# Side-chain swaps in a nanobody designed against acylphosphatase

The target is an acylphosphatase from Pseudomonadota.

Target sequence: MTTHTDTCRRFIVTGRVQGVWYRASTQDQAQSLGLRGQVRNCPDGRVEVIACGAPEALKALEAWLWDGPAEARVRSVDSSPADDPSHPDFVIA

Starting nanobody binder, numbered sequentially along the chain: QVQLQESGGGLVQAGGSLRLSCAASGSIISSYHTTWYRQAPGKQREWVATMMIRRGDIYASSVEGRFTLSRDNAKNTVYLQMNSLKPEDTAVYYCNLFSGSFQYWGQGTQVTVSS

Predicted complex (target, then binder):
């Protein structure tokens, strides 16, 4: 079976996105989509997501990041290419 | 105690249509992102479509234009209308509800598309 090459994307999420279960929710959603990578709170109040996997799964994750968990209020999601952080699963960093 | 019941799967010839249902009890289905996944034997689970809480519905490229999500709030049910079915759509289809820390899965319904 030929393995397909993963694509990695970075998403920078702004808004009321820390202290609202955003990282835990992102981990759960990414795992359900079969994505690996990481999510972390940035010192400046943003959330950084690096996700690797199938392009369709990344599309679904990005759309979800705009909505977020119920307590979050997302102002923007900025996407850019990312280097692979080489996690075998999706972790909270 | 949220419970999900998928239904509507079956055997259909290529080009045919099926409508899958995901009925929820124990909570209001519109309070969740509702996602359909599918899994064929020996393959990884594949995302198909999501009805989001606050934003529009999204679809995988392989099904966009052929599959349509809808919701009946009175029946607390989300539907996946599947048109122009292909043998490649053959899989067990799973309904998933997700709201932040809460996630629920249905048992799956088999869809088989023959040529």
């Amino acid at each position: 079976m030929t393995t397909h090459t993963d694509t990695c994307r970075r998403f920078i999420v702004t808004g009321r996105v820390q202290g609202v279960w955003y990282r835990a929710s992102t981990q759960d959603q990414a795992q359900s989509l079969g994505l690996r990578g990481q999510v972390r709170n940035c010192p400046d109040g943003r959330v950084e997501v690096i996700a690797c996997g199938a392009p369709e799964a990344l599309k679904a994750l990005e759309a979800w990041l705009w909505d977020g968990p119920a307590e979050a209020r997302v102002r923007s999601v900025d996407s850019s290419p990312a280097d692979d952080p080489s996690h075998p699963d999706f972790v909270i960093a | 105690q949220v419970q999900l019941q998928e239904s509507g799967g079956g055997l259909v010839q290529a080009g045919g249509s099926l409508r899958l249902s995901c009925a929820a009890s124990g909570s209001i289905i519109s309070s969740y992102h509702t996602t359909w996944y599918r899994q064929a034997p020996g393959k990884q689970r594949e995302w198909v479509a999501t009805m989001m809480i606050r934003r529009g519905d999204i679809y995988a490229s392989s099904v966009e234009g052929r599959f349509t999500l809808s919701r009946d709030n009175a029946k607390n049910t989300v539907y996946l209308q599947m048109n122009s079915l292909k043998p490649e759509d053959t899989a067990v289809y799973y309904c998933n509800l997700f709201s932040g820390s809460f996630q629920y899965w249905g048992q799956g319904t088999q869809v088989t598309v023959s040529s």

All structures and outcomes described here are computational predictions that have not been tested experimentally.

## p.Gln103Asn

With p.Gln103Asn in the binder's CDR3, predicted binding rises relative to the starting design. Glutamine hydrogen-bonds to target Ser32, and asparagine keeps that bond with a side chain one methylene shorter. Binder Trp105 also comes to rest against Ser32, so the shorter amide may let this edge of the nanobody sit closer to the target helix. The variant becomes the reference, the best design so far, on which the next swap is made.

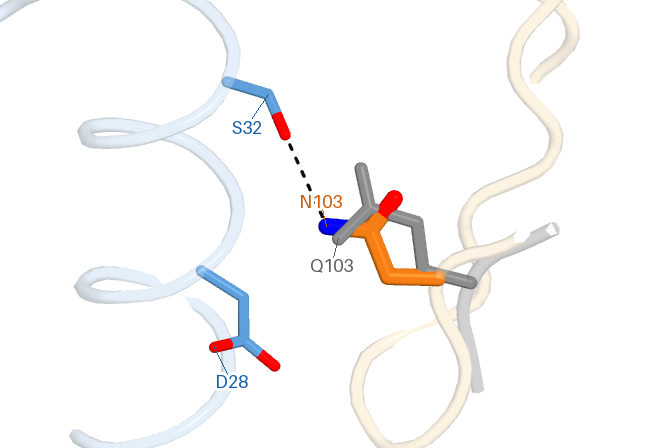
Close-up of p.Gln103Asn with target Asp28 and Ser32, showing the old side chain in gray, the new one in orange and target residues in blue. The close-ups each come from a single predicted structure, whose polar contacts are dashed; the text follows the consensus of the predictions, so the two can differ.

## p.Ile53Arg

In the model, p.Ile53Arg in CDR2 appears to boost binding. Isoleucine only grazes target Asp67, which lies where a helix gives way to a loop. Arginine lies against Asp67, forms a salt bridge with it and hydrogen-bonds to it through its own backbone, while also bonding to the backbone of target Asp67 and Gly68. Binder Arg54 loses its packing against Asp67, but a long, positive hydrogen-bond donor plausibly suits this acidic spot better than a hydrocarbon. The swap is carried forward.

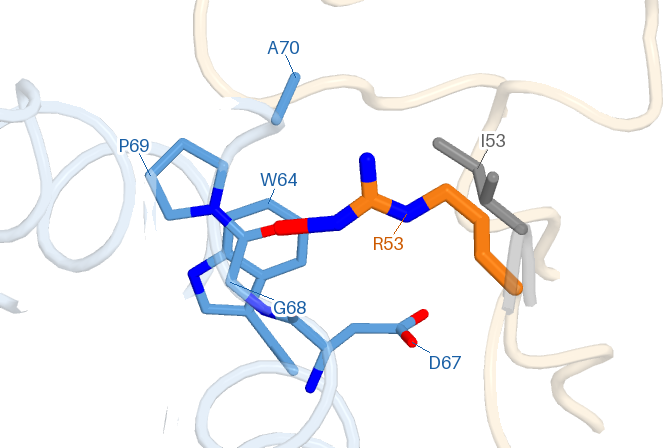
Close-up of p.Ile53Arg with target Trp64, Asp67, Gly68, Pro69 and Ala70.

## p.His33Ile

For the binder carrying p.His33Ile in CDR1, predicted association is strongly disfavored relative to the reference. Histidine fits against target Ala63, Trp64 and Asp67 and hydrogen-bonds to Asp67, whereas isoleucine retains only the Trp64 contact. Packing against Asp67 also passes from binder Arg53 to Arg54. The site seems to need both the flat shape and the polar nitrogens of the imidazole ring, and His33 stays.

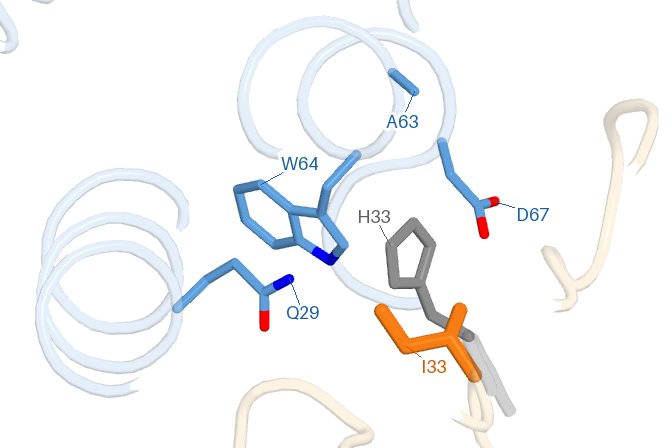
Close-up of p.His33Ile with target Gln29, Ala63, Trp64 and Asp67.

## p.Met52Leu

With p.Met52Leu in CDR2, predicted binding falls sharply below that of the reference. Methionine lies against target Ala63 and Asp67, but the leucine variant cannot be placed reliably on the target, so its contacts are unknown. Both residues are hydrophobic and similar in size, which suggests that methionine's flexible, unbranched shape is what matters. The reference keeps Met52.

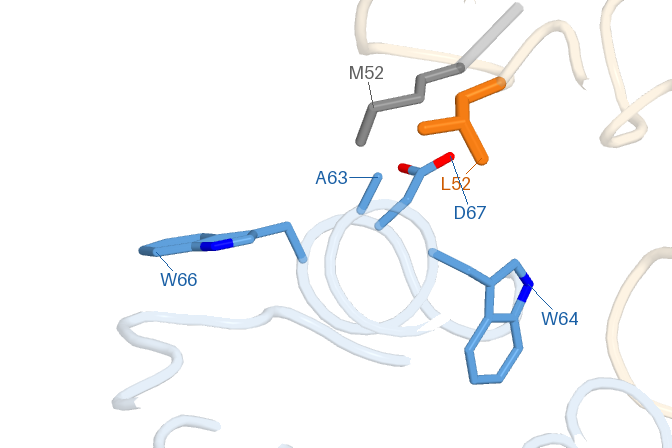
Close-up of p.Met52Leu with target Ala63, Trp64, Trp66 and Asp67.

## p.Phe98Tyr

According to the prediction, p.Phe98Tyr in CDR3 appears to compromise binding severely. Phenylalanine nestles among target Ser25, Asp28, Gln29 and Trp64. Tyrosine keeps these contacts and adds hydrogen bonds to Asp28 and the Ser25 backbone. Elsewhere, binder Arg55 gains a bond to the backbone of target Trp66 and binder Glu64 a salt bridge to target Lys59, while binder Asn103 loses a bond to Asp28.

These mostly added contacts do not explain the decline. The site may fit phenylalanine too closely to take an extra polar group without cost, and the swap is dropped.

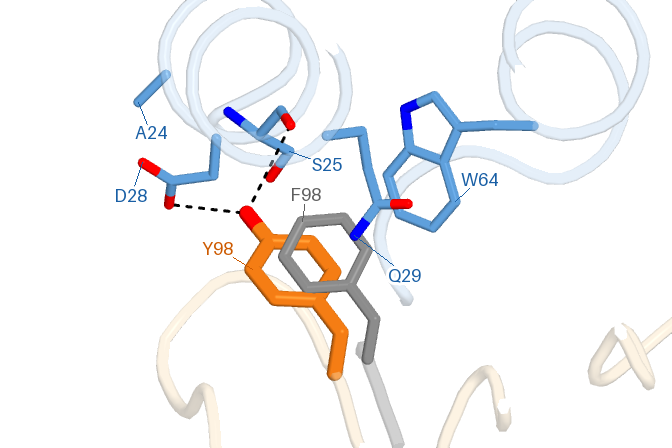
Close-up of p.Phe98Tyr with target Ala24, Ser25, Asp28, Gln29 and Trp64.

## p.Phe98Arg

For the binder carrying p.Phe98Arg, association is predicted to be far less favorable than for the reference. No dependable arrangement of the complex emerges. Although target Asp28 offers an opposite charge, a flexible cation is probably a poor substitute for a compact, nonpolar ring beside target Trp64 and Gln29. Phe98 is retained.

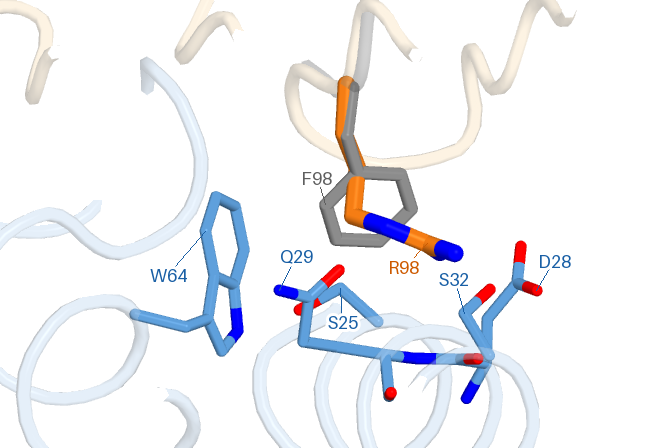
Close-up of p.Phe98Arg, laid onto the earlier design's pose, with target Ser25, Asp28, Gln29, Ser32 and Trp64.

## p.Phe98Trp

With p.Phe98Trp, expected binding drops steeply against the reference. The model again fails to settle on a placement. Tryptophan is aromatic, but its double ring may be too broad for the space between target Ser25, Asp28, Gln29 and Trp64. All three replacements are larger and more polar than phenylalanine, and either property could account for their results. The reference is unchanged.

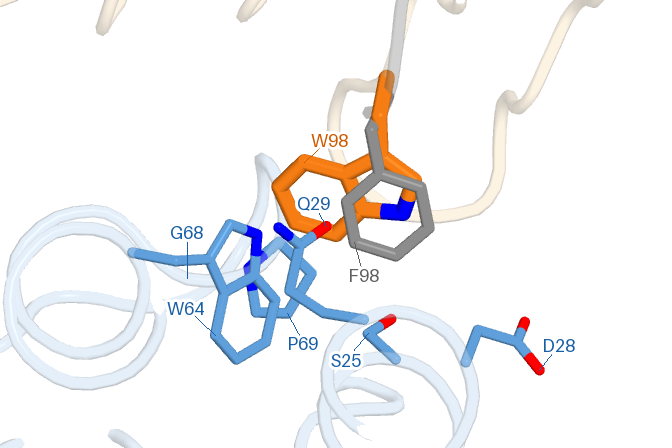
Close-up of p.Phe98Trp with target Ser25, Asp28, Gln29, Trp64, Gly68 and Pro69.

## p.Ile58Val

In the model, p.Ile58Val in CDR2 appears to strengthen binding. Isoleucine presses against target Ala63, while valine, one carbon smaller, only brushes it. Binder Glu64 gains a salt bridge with target Lys59, and binder Trp47 loses contact with target Leu33. Trimming the side chain may let the framework settle differently along the helix, although the contacts alone do not establish the cause. This variant becomes the reference.

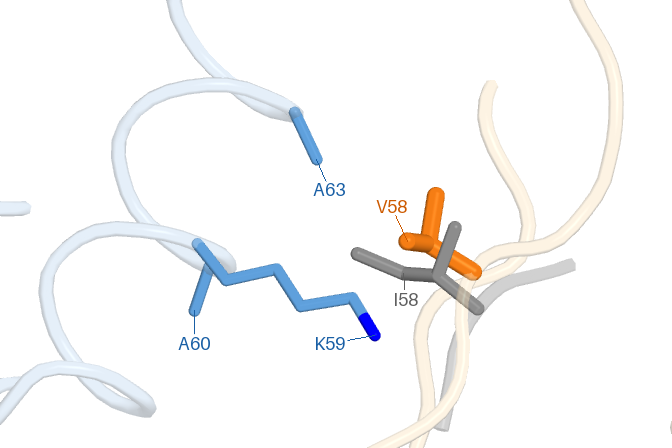
Close-up of p.Ile58Val with target Lys59, Ala60 and Ala63.

## p.Met52Leu in the Val58 background

For the binder now carrying p.Met52Leu, predicted association is heavily disfavored relative to the reference. This time the complex can be interpreted: leucine keeps methionine's contacts with target Ala63 and Asp67 and adds Trp64. Binder His33 gains a hydrogen bond to Trp64, and binder Trp47 and Arg53 gain contacts with target Leu33 and Ala70, respectively.

However, His33 loses Ala63, and Arg53 loses both its packing against Asp67 and its bond to that residue's backbone. The branched side chain plausibly disturbs its neighbors' fit, so methionine remains.

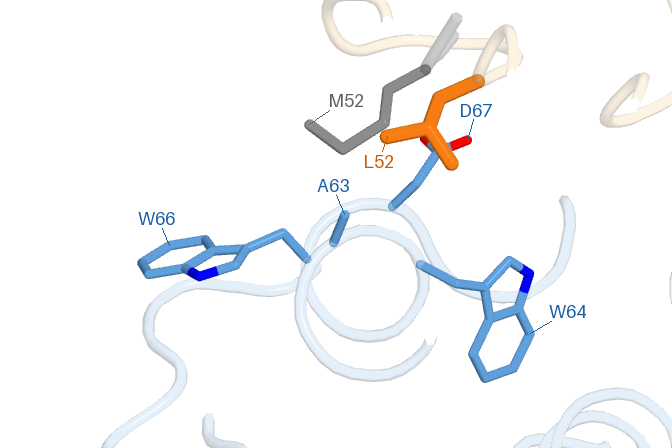
Close-up of p.Met52Leu with target Ala63, Trp64, Trp66 and Asp67.

## p.His33Ile in the Val58 background

With p.His33Ile on the current reference, computed binding is far lower. As before, isoleucine touches only target Trp64, giving up Ala63 and Asp67, and binder Arg53 loses its bond to the Asp67 backbone. New packing by binder Trp47, Met52 and Arg54, against target Leu33, Trp64 and Asp67 respectively, does not compensate. The repeated result supports a specific role for histidine, which is kept.

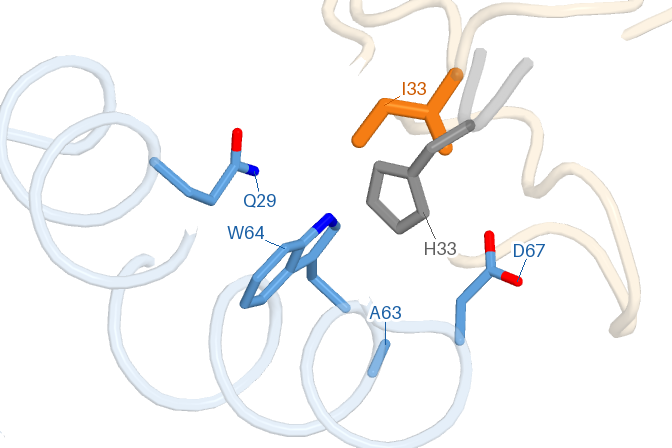
Close-up of p.His33Ile with target Gln29, Ala63, Trp64 and Asp67.

## p.Ser101Val

According to the prediction, p.Ser101Val in CDR3 appears to be neutral. Neither residue makes a persistent contact with the target, which probably explains why exchanging a hydroxyl for a methyl group and adding a branch matters so little. Binder Arg55 gains a hydrogen bond to the backbone of target Trp66 without evident benefit. The reference keeps serine.

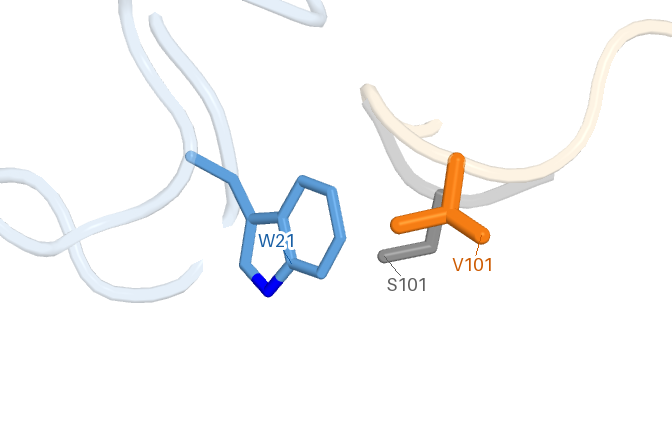
Close-up of p.Ser101Val with target Trp21.

## p.Arg55Leu

For the binder carrying p.Arg55Leu in CDR2, modelled association is much less favorable than for the reference. Arginine lies against target Trp66 and hydrogen-bonds to the backbone of Val74 in the following loop. The leucine variant yields no trustworthy complex. Leucine could in principle pack against tryptophan, but it lacks arginine's reach, charge and hydrogen-bond donors, any of which may be needed here. Arg55 stays.

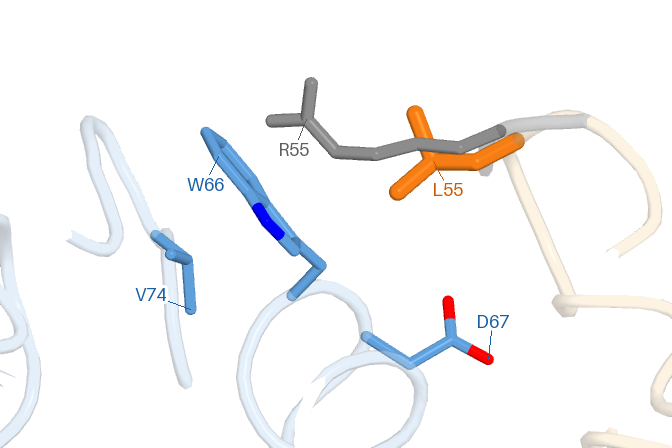
Close-up of p.Arg55Leu, laid onto the earlier design's pose, with target Trp66, Asp67 and Val74.

## p.Asn96Gln

With p.Asn96Gln in CDR3, predicted binding is level with the reference. Asparagine has no stable target partner, whereas the longer glutamine reaches target Gln29 and forms a hydrogen bond. Such a bond may merely replace bonds to water while restraining a flexible side chain, leaving little net gain. The swap is not adopted.

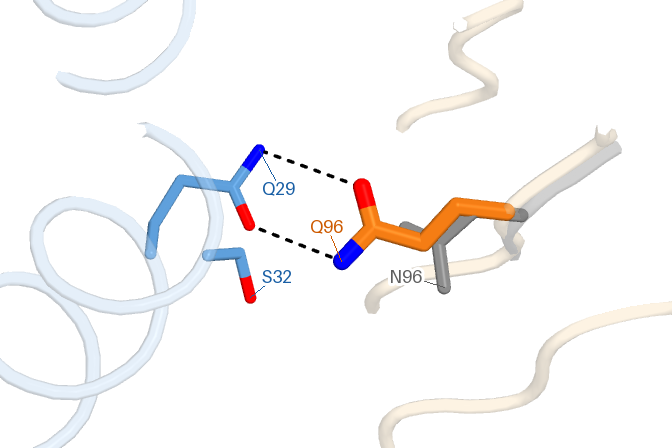
Close-up of p.Asn96Gln with target Gln29 and Ser32.

## p.Arg54Ala

In the model, p.Arg54Ala in CDR2 appears to leave binding essentially unchanged. Arg54 hydrogen-bonds to target Asp67, with the backbone of each taking part, but also sits near the like charge of target Arg73. Alanine makes only glancing contact with Asp67. Lost bonding and relieved repulsion may cancel, or binder Arg53 may already engage Asp67 sufficiently. The reference retains Arg54.

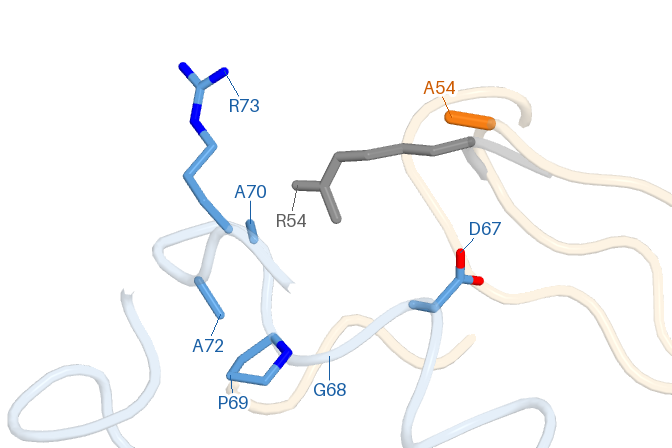
Close-up of p.Arg54Ala with target Asp67, Gly68, Pro69, Ala70, Ala72 and Arg73.

## p.His33Gly

For the binder carrying p.His33Gly, predicted association is strongly disfavored relative to the reference. The model finds no convincing way to seat the variant. Glycine removes the ring that meets target Ala63, Trp64 and Asp67, and it may also loosen CDR1. Together with the isoleucine trials, this suggests that neither emptying the space nor filling it with hydrocarbon can replace histidine. His33 is kept.

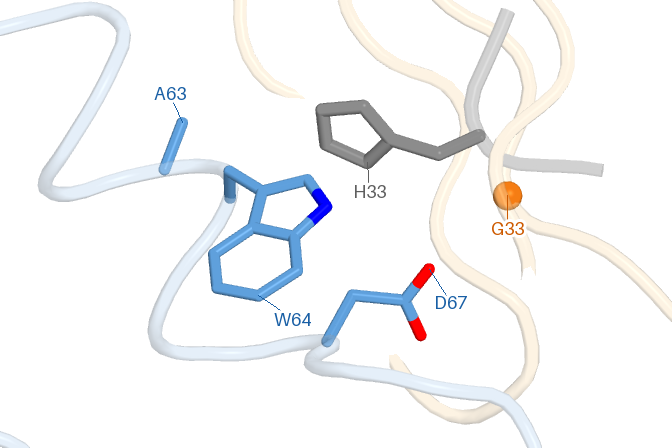
Close-up of p.His33Gly with target Ala63, Trp64 and Asp67.

## p.Phe102Arg

With p.Phe102Arg in CDR3, expected binding holds about even with the reference. Neither side chain has lasting contact with the target. The same exchange is very costly at binder position 98, so the tolerance here probably reflects a location outside the interface. The swap is not carried forward.

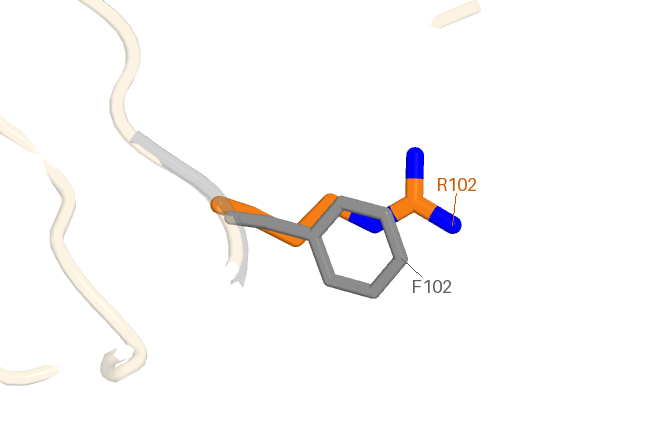
Close-up of p.Phe102Arg, with no target residue near enough to be drawn.

## p.Asn103Leu

According to the prediction, p.Asn103Leu in CDR3 appears to weaken binding greatly. In the current reference, asparagine only skims target Asp28 and Ser32, yet the leucine variant cannot be positioned with confidence. Such light contacts do not readily explain so large an effect. Leucine may be ill suited to this polar patch, which accepts both amides, or it may alter the shape of CDR3. Asn103 remains.

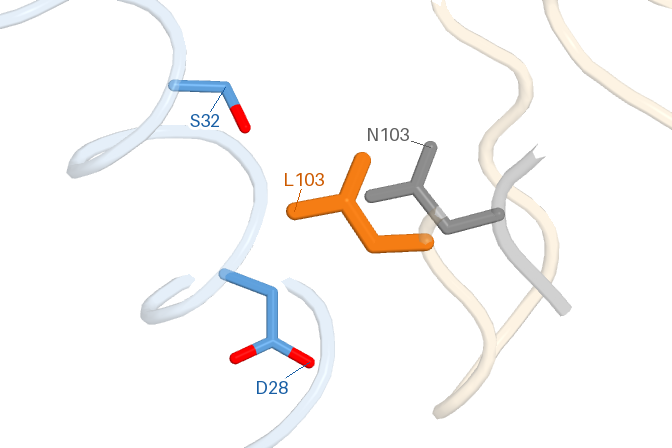
Close-up of p.Asn103Leu with target Asp28 and Ser32.

## The final design

The best design combines p.Gln103Asn, p.Ile53Arg and p.Ile58Val. It is predicted to bind far better than the starting nanobody, and its interface is modelled with confidence.

Final sequence: QVQLQESGGGLVQAGGSLRLSCAASGSIISSYHTTWYRQAPGKQREWVATMMRRRGDVYASSVEGRFTLSRDNAKNTVYLQMNSLKPEDTAVYYCNLFSGSFNYWGQGTQVTVSS

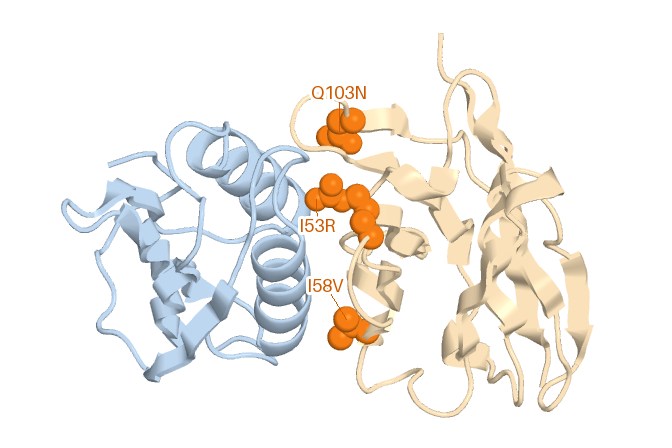
The whole final complex, with the target in pale blue, the binder in pale orange and the side chains that differ from the start as orange spheres.

## What the target wants from a binder

The predictions favor an interface centered on target Ala63, Trp64 and Asp67. On the binder, this calls for histidine at position 33 to combine packing with a hydrogen bond, flexible methionine at 52, and arginine at 53 to pair with Asp67 and the adjoining backbone. Arginine is also preferred at 55, spanning target Trp66 and Val74.

Along the target helix bearing Ser25 to Ser32, the predictions favor phenylalanine at binder position 98 and a short amide at 103. At 58, valine is preferred to isoleucine. Binder Tyr37, Arg45, Trp47, Tyr59, Ser61 and Glu64 extend the interface over target Ser32, Leu33, Glu56, Lys59 and Ala60, but no trial tests their importance. Binder positions 54, 96, 101 and 102 each tolerate the single swap tried.

The predictions argue against isoleucine or glycine at 33, leucine at 52, 55 or 103, and larger or more polar residues at 98. Extra contacts alone are a poor guide: the favored designs preserve the fit around target Trp64 and Asp67 while supplying a complementary charge and trimming nearby side chains.